Designing a nanobody against a DUF4258 protein

Target, a DUF4258 domain-containing protein from the DPANN group: MGIIYTEYADETIIERKIGKESIKQAIITPDEIVDGKDNRKIAHKIIGDKLLRVVFEKEVKAYIVITAYYTQPRRYIK

Starting nanobody: QVQLVESGGGLVQAGGSLRLSCAASGSISSDNTMGWYRQAPGKQRELVAAIDSDGITAYADSVKGRFTISRDNAKNTVYLQMNSLKPGDTAVYYCNLHELRGGRLEHYWGQGTQVTVSS

A model of the two together, with the target as the first chain:
Amino acid sequence: MGIIYTEYADETIIERKIGKESIKQAIITPDEIVDGKDNRKIAHKIIGDKLLRVVFEKEVKAYIVITAYYTQPRRYIK
Amino acid sequence: QVQLVESGGGLVQAGGSLRLSCAASGSISSDNTMGWYRQAPGKQRELVAAIDSDGITAYADSVKGRFTISRDNAKNTVYLQMNSLKPGDTAVYYCNLHELRGGRLEHYWGQGTQVTVSS
């Protein structure tokens, strides 16, 4: 029960300097959730002037984080 | 419809503790997130803490280590234990519940409870 990070997710969030607490906030208190590829979900959370996108899979007792990145809000939230 | 009733606010001296409660009633899905937000005069409403139905939590940096969120799923009630209170914690605290319905987030808010921390 919890939030699990794939090896790819761990590597990419370090490279992109994304805090795990920000990822938790996006997953638990998103501004929007949209569908992604392969039955994955994407949480959108505005943080400051950027949009944090977190790609995850929801299991019965866990969120599995696949990757995350910051982008411009205008591309994804209207 | 979902109704949220907060309790537990008040006046407390710095260093003290308070415990907030919020009971949700109405048509609530089993997969929801409850939490607390706060708003001080002249500032934007900000997340304090949230907890989903599986017990996974998120905290604002400013309260981590001092505040603890918990929930009782059988009662649809969320609690916020607030320790080591500081004057900067003074705000109206709002209970929130959100759930995903048909791909859309639906938010419900309580009326707010005042927390005042005197120096």

The target site spans a helix (Glu21, Lys24, Gln25, Ile28), the following loop and strand (Thr29 to Asp35), and neighbors including Gly2, Ile3 and the stretch from Lys58 to Tyr63. Initially, the nanobody's CDR2 lies against the helix and target Tyr63, while CDR3 reaches toward target Pro30.

Structures and outcomes alike are computed by a predictive model, with no assay behind them. Numbering is sequential along each chain. Every replacement is in the binder, and each candidate is built on and compared with the baseline, the best design so far.

1. Q: What does p.Ile56Val do in CDR2? A: The prediction is essentially unchanged, and the baseline stays. Valine still meets target Gly2, Ile3, Ile28 and Tyr63, so isoleucine's extra carbon seems dispensable.

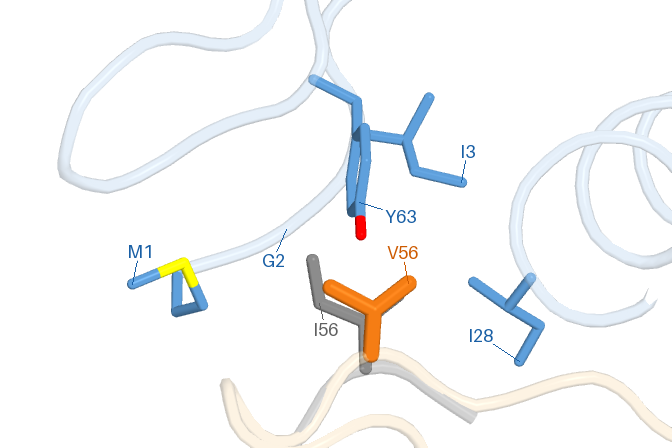
The site of p.Ile56Val, with the old side chain gray, the new one orange, and target residues including Ile3, Ile28 and Tyr63 blue. In every panel, a dashed line is a polar contact in that particular model; only those that persist from model to model count as bonds in the text.

2. Q: How does p.Asp54Ala/p.Thr57Ser fare? A: It comes out about level and is not kept. Position 54 loses its salt bridge to target Lys58, but binder Asp31 takes it over, perhaps compensating. Ser57 keeps the hydrogen bond to target Lys24, which uses the binder's backbone.

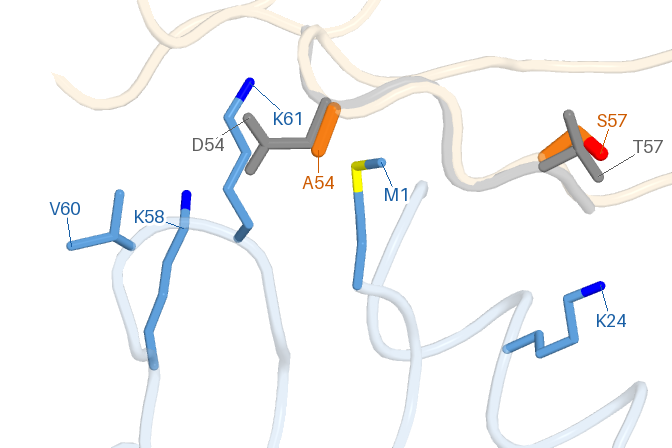
The p.Asp54Ala/p.Thr57Ser pair with target Lys24, Lys58 and Lys61.

3. Q: What follows from p.Ile56Gly/p.Leu100Pro? A: The candidate is far less likely to bind, by the model, which finds no reliable placement for it. Glycine removes the side chain that rests on target Ile3, Ile28 and Tyr63. Binder Leu100 only grazes target Ile33, but proline could distort CDR3, so either replacement may be responsible.

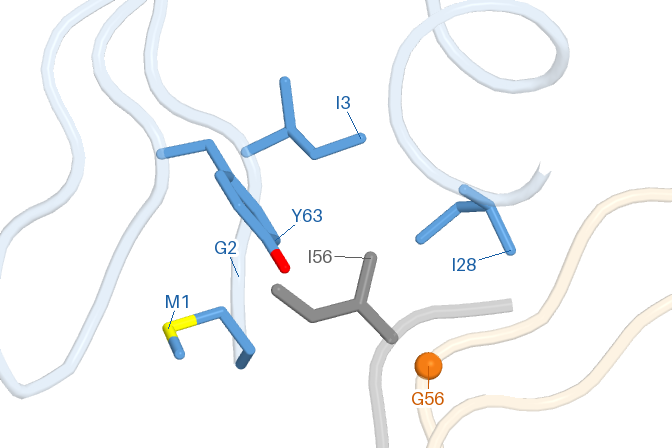
The site of p.Ile56Gly with target Ile3, Ile28 and Tyr63.

4. Q: What about p.Leu100Phe/p.Gly103Thr in CDR3? A: The modelled interface improves, and this becomes the baseline. Both old residues merely brush target Ile33, whereas Phe100 lies against target Pro30 and Ile33, and Thr103 against target Ile33 and Val34. Covering this nonpolar patch probably helps. Binder Asp31 also gains a salt bridge to target Lys58, and binder Thr33 a hydrogen bond to the backbone of target Ile28.

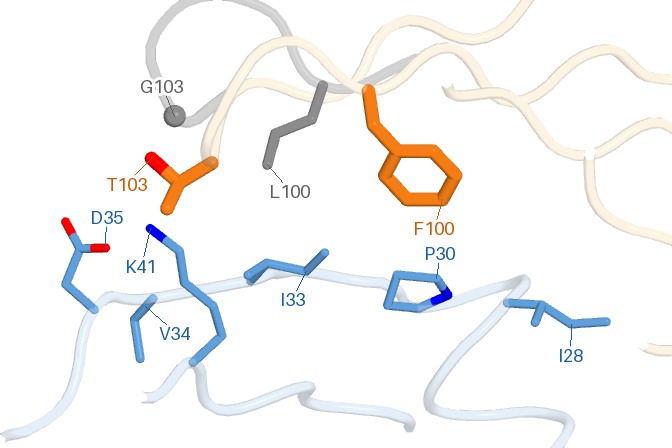
The p.Leu100Phe/p.Gly103Thr pair with target Pro30, Ile33 and Val34.

5. Q: What happens with the reversion p.Thr103Gly? A: It falls far behind in the prediction. Position 103 lets go of target Ile33 and Val34, binder Phe100 leaves target Pro30, and the contacts of binder Leu47 and His98 shift. Threonine thus matters in this background, possibly by anchoring the loop that carries the phenylalanine.

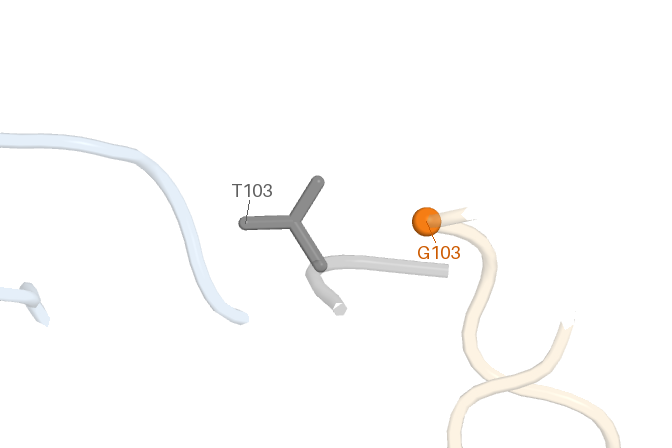
The site of p.Thr103Gly, with the old binder overlaid on the new pose.

6. Q: How does p.Ile56Val/p.Leu105Val compare? A: It is predicted to boost binding, and both replacements carry forward. Val56 keeps the same partners, while Val105 retains target Ile33 but gives up target Pro30 and Glu32. These contacts do not explain the gain. Candidate 1 points toward position 105, though its background differs.

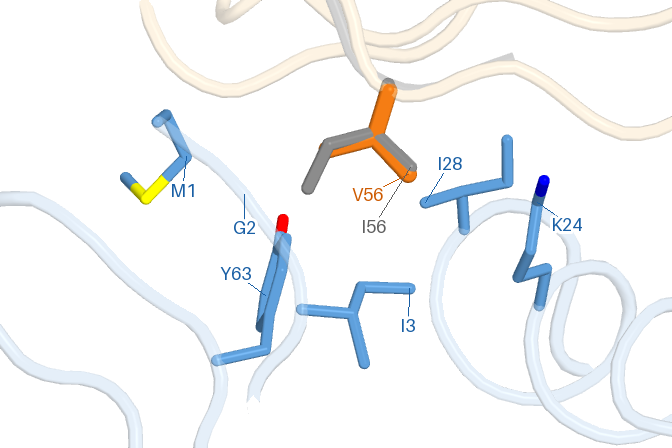
The site of p.Ile56Val with target Ile3, Lys24, Ile28 and Tyr63.

7. Q: What does lengthening an acid with p.Asp54Glu do? A: The modelled interface is about as good as before, and the baseline stands. Binder Asp54 now touches target Met1, whereas glutamate forms a salt bridge with target Lys61. The cost of ordering and desolvating these flexible side chains may offset their attraction.

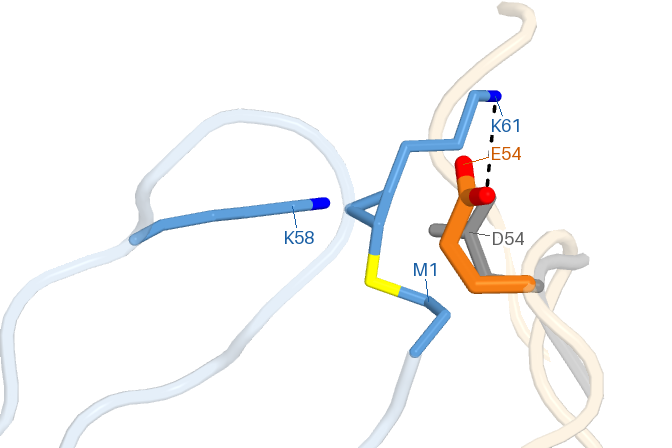
The site of p.Asp54Glu with target Met1, Lys58 and Lys61.

8. Q: What about trading an acid for a nonpolar residue with p.Asp52Leu? A: The modelled interface deteriorates sharply. Leucine touches target Ile28 and Tyr63 but cannot accept the hydrogen bond that aspartate takes from that tyrosine. Binder Val56 loses its contact with the tyrosine too. New packing by binder Ala50 and His98 apparently cannot compensate.

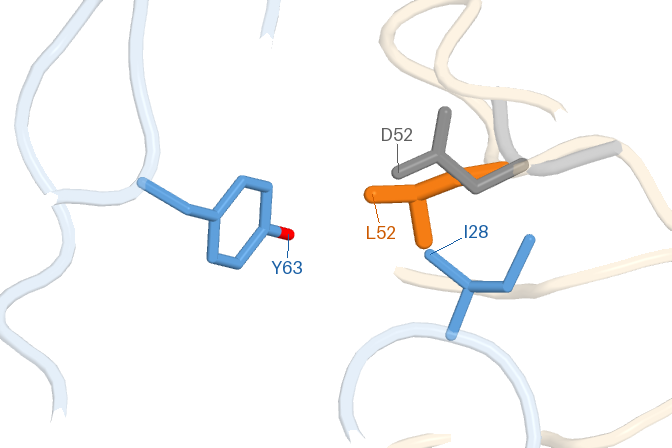
The site of p.Asp52Leu with target Ile28 and Tyr63.

9. Q: How does p.Asp52Asn/p.Val56Ser fare? A: It is predicted to diminish binding greatly, and no dependable complex emerges. Asparagine removes the charge from the partner of target Tyr63, while serine puts a hydroxyl where valine meets target Ile3 and Ile28. Their effects cannot be separated here.

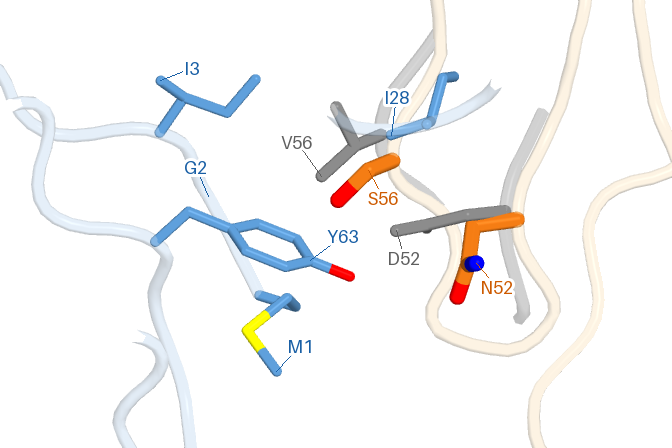
The p.Asp52Asn/p.Val56Ser pair with target Ile3, Ile28 and Tyr63.

10. Q: What follows from p.Ala50Asp? A: By the model, binding becomes much less likely, and the nanobody's placement is uncertain. Alanine sits just within reach of target Ile28 and Thr29, so aspartate may force a charge into a tight space with nothing to balance it.

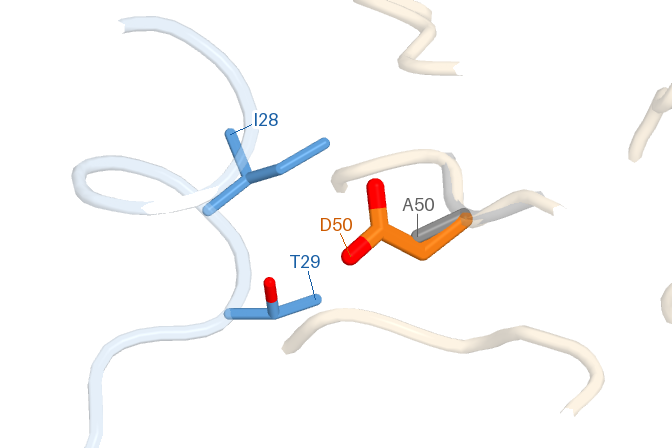
The p.Ala50Asp variant overlaid on the earlier pose, with target Ile28 and Thr29.

11. Q: What does p.Val105Ile do? A: It comes out ahead in the prediction and becomes the baseline. Isoleucine keeps target Ile33 and regains target Pro30 and Glu32. Leucine reaches these too, so shape may matter: isoleucine combines that reach with valine's branching next to the backbone.

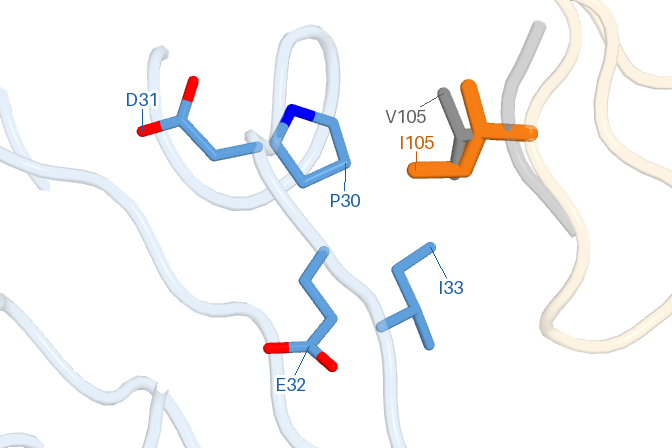
The site of p.Val105Ile with target Pro30, Glu32 and Ile33.

12. Q: What happens when p.Phe100Tyr adds a hydroxyl? A: The candidate is less likely to bind, by the model. The ring still meets target Pro30 and Ile33, and a hydrogen bond forms to the backbone of target Ile28. Stripping water from the hydroxyl may cost more than that bond returns.

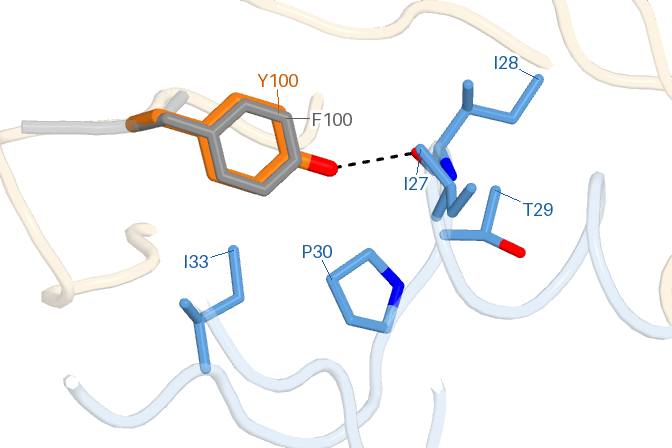
The site of p.Phe100Tyr with target Ile28, Pro30 and Ile33.

13. Q: How does p.Asp54Leu compare? A: The modelled interface improves, giving a new baseline. Position 54 trades its contact with target Met1 for packing against target Lys61, Ala62 and Tyr63, and binder Val56 gains target Lys24. Since the alanine and glutamate candidates come out level, nonpolar bulk probably matters more than simply removing the charge.

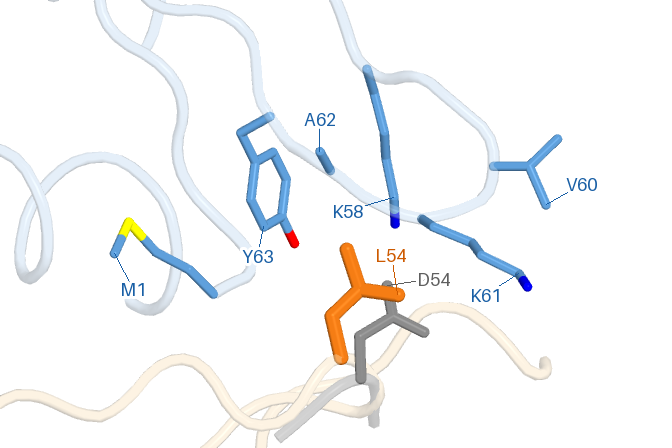
The site of p.Asp54Leu with target Lys61, Ala62 and Tyr63.

14. Q: What about p.Asp31Thr/p.Thr103Asp? A: It comes out behind in the prediction. Position 31 loses its salt bridge and scarcely reaches target Lys58, while Asp103 leaves target Ile33 and Val34, a nonpolar surface that probably suits a carboxylate poorly. Either loss could account for the result.

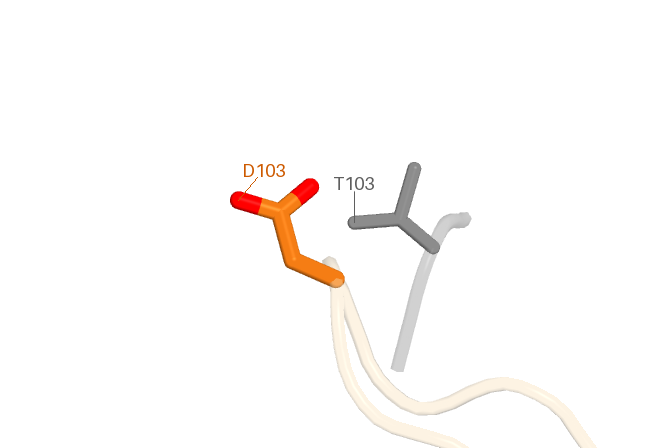
The site of p.Thr103Asp, with the old binder overlaid on the new pose.

15. Q: What does enlarging the ring with p.Phe100Trp do? A: The modelled interface deteriorates severely. Tryptophan touches target Pro30 and Ile33 just as phenylalanine does, so the contacts offer no explanation. Taken with the tyrosine result, this suggests a site that tolerates little extra size or polarity.

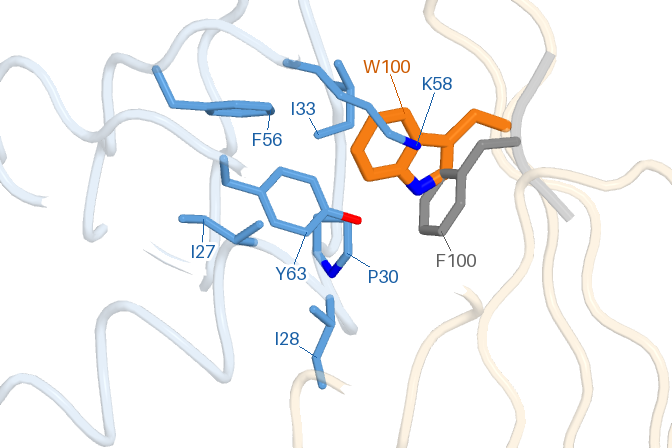
The site of p.Phe100Trp with target Pro30, Ile33, Phe56 and Tyr63.

16. Q: How does p.Asp52Leu/p.Ile105Gly fare? A: It is far less likely to bind, by the model, which cannot settle on a complex. Leucine at 52 is already unfavorable alone in candidate 8. Removing the side chain that covers target Pro30, Glu32 and Ile33 may add to the damage.

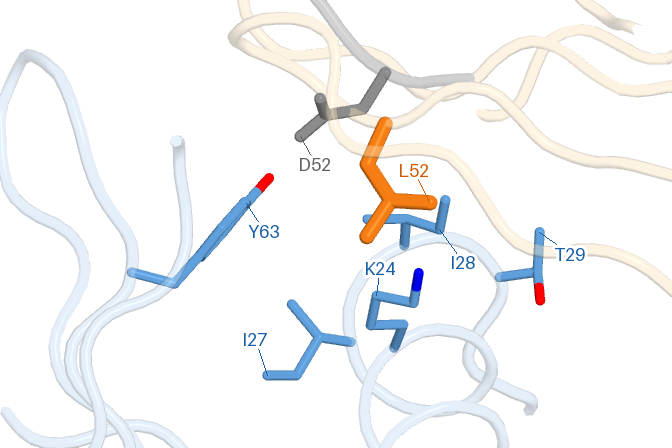
The p.Asp52Leu site in the variant overlaid on the earlier pose, with target Ile28 and Tyr63.

17. Q: What follows from p.Asp52Ile/p.Thr57Trp? A: It lands far behind in the prediction. Isoleucine, like leucine, touches target Ile28 and Tyr63 without the hydrogen bond. Trp57 keeps its backbone bond to target Lys24, but neighboring binder Ala58 loses its hold on the helix, so both replacements may contribute.

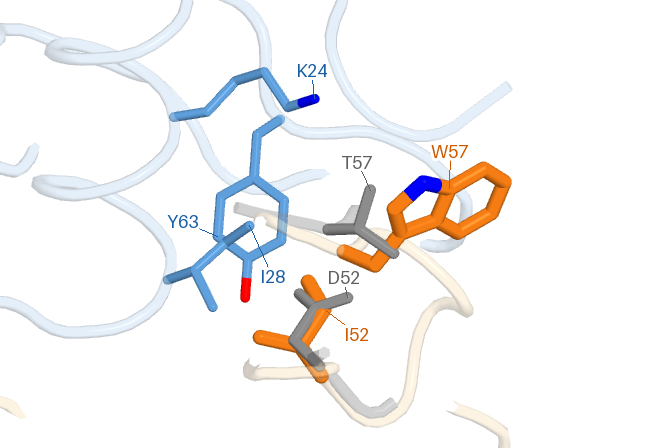
The p.Asp52Ile/p.Thr57Trp pair with target Lys24, Ile28 and Tyr63.

18. Q: What does p.Ala58Arg do? A: It is predicted to diminish binding. Alanine nestles against target Lys24, Gln25 and Ile28. Arginine keeps only Gln25 of these and adds a hydrogen bond to target Thr29, but brings its positive charge near target Lys45. Binder Tyr59 also loses its backbone bonds to target Glu21 and Gln25, suggesting that bulk or repulsion lifts this segment off the helix.

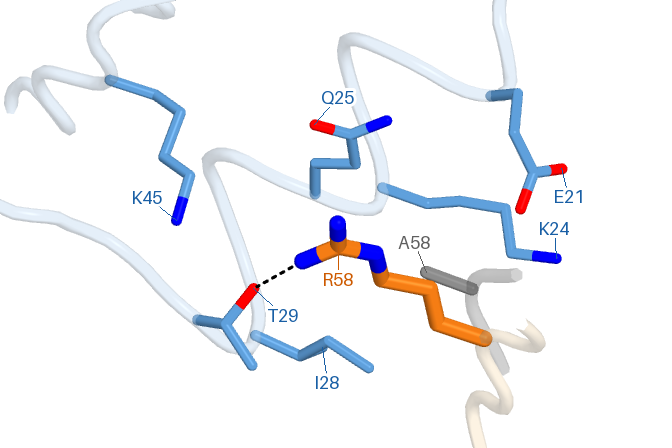
The site of p.Ala58Arg with target Gln25, Thr29 and Lys45.

The best design is candidate 13, which carries p.Asp54Leu/p.Ile56Val/p.Leu100Phe/p.Gly103Thr/p.Leu105Ile. It comes out far ahead of the start in the prediction, with a confidently modelled interface.

Its sequence: QVQLVESGGGLVQAGGSLRLSCAASGSISSDNTMGWYRQAPGKQRELVAAIDSLGVTAYADSVKGRFTISRDNAKNTVYLQMNSLKPGDTAVYYCNLHEFRGTRIEHYWGQGTQVTVSS

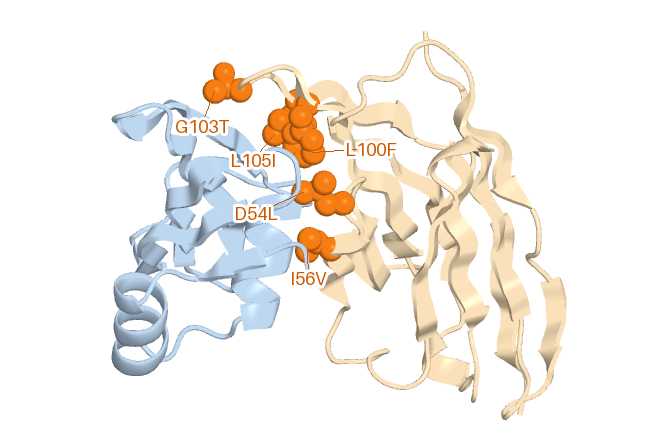
The whole final complex, with the target pale blue, the binder pale orange and side chains that differ from the start as orange spheres.

The predictions favor nonpolar packing from CDR2 and CDR3 around a polar anchor, binder Asp52 bonded to target Tyr63. In CDR2, they prefer leucine at 54, valine or isoleucine at 56, and small alanines at 50 and 58. The backbone at binder positions 57 and 59 bonds to the target helix, while binder Asp31 and Lys64 pair with target Lys58 and Glu21, respectively. In CDR3, they favor phenylalanine at 100, threonine at 103 and isoleucine at 105, together covering target Pro30, Ile33 and Val34.

The model disfavors a nonpolar residue at binder position 52, aspartate at 50, arginine at 58, larger or more polar rings at 100, and glycine at 103. On this surface, a new hydrogen bond or salt bridge does not by itself mean better predicted binding.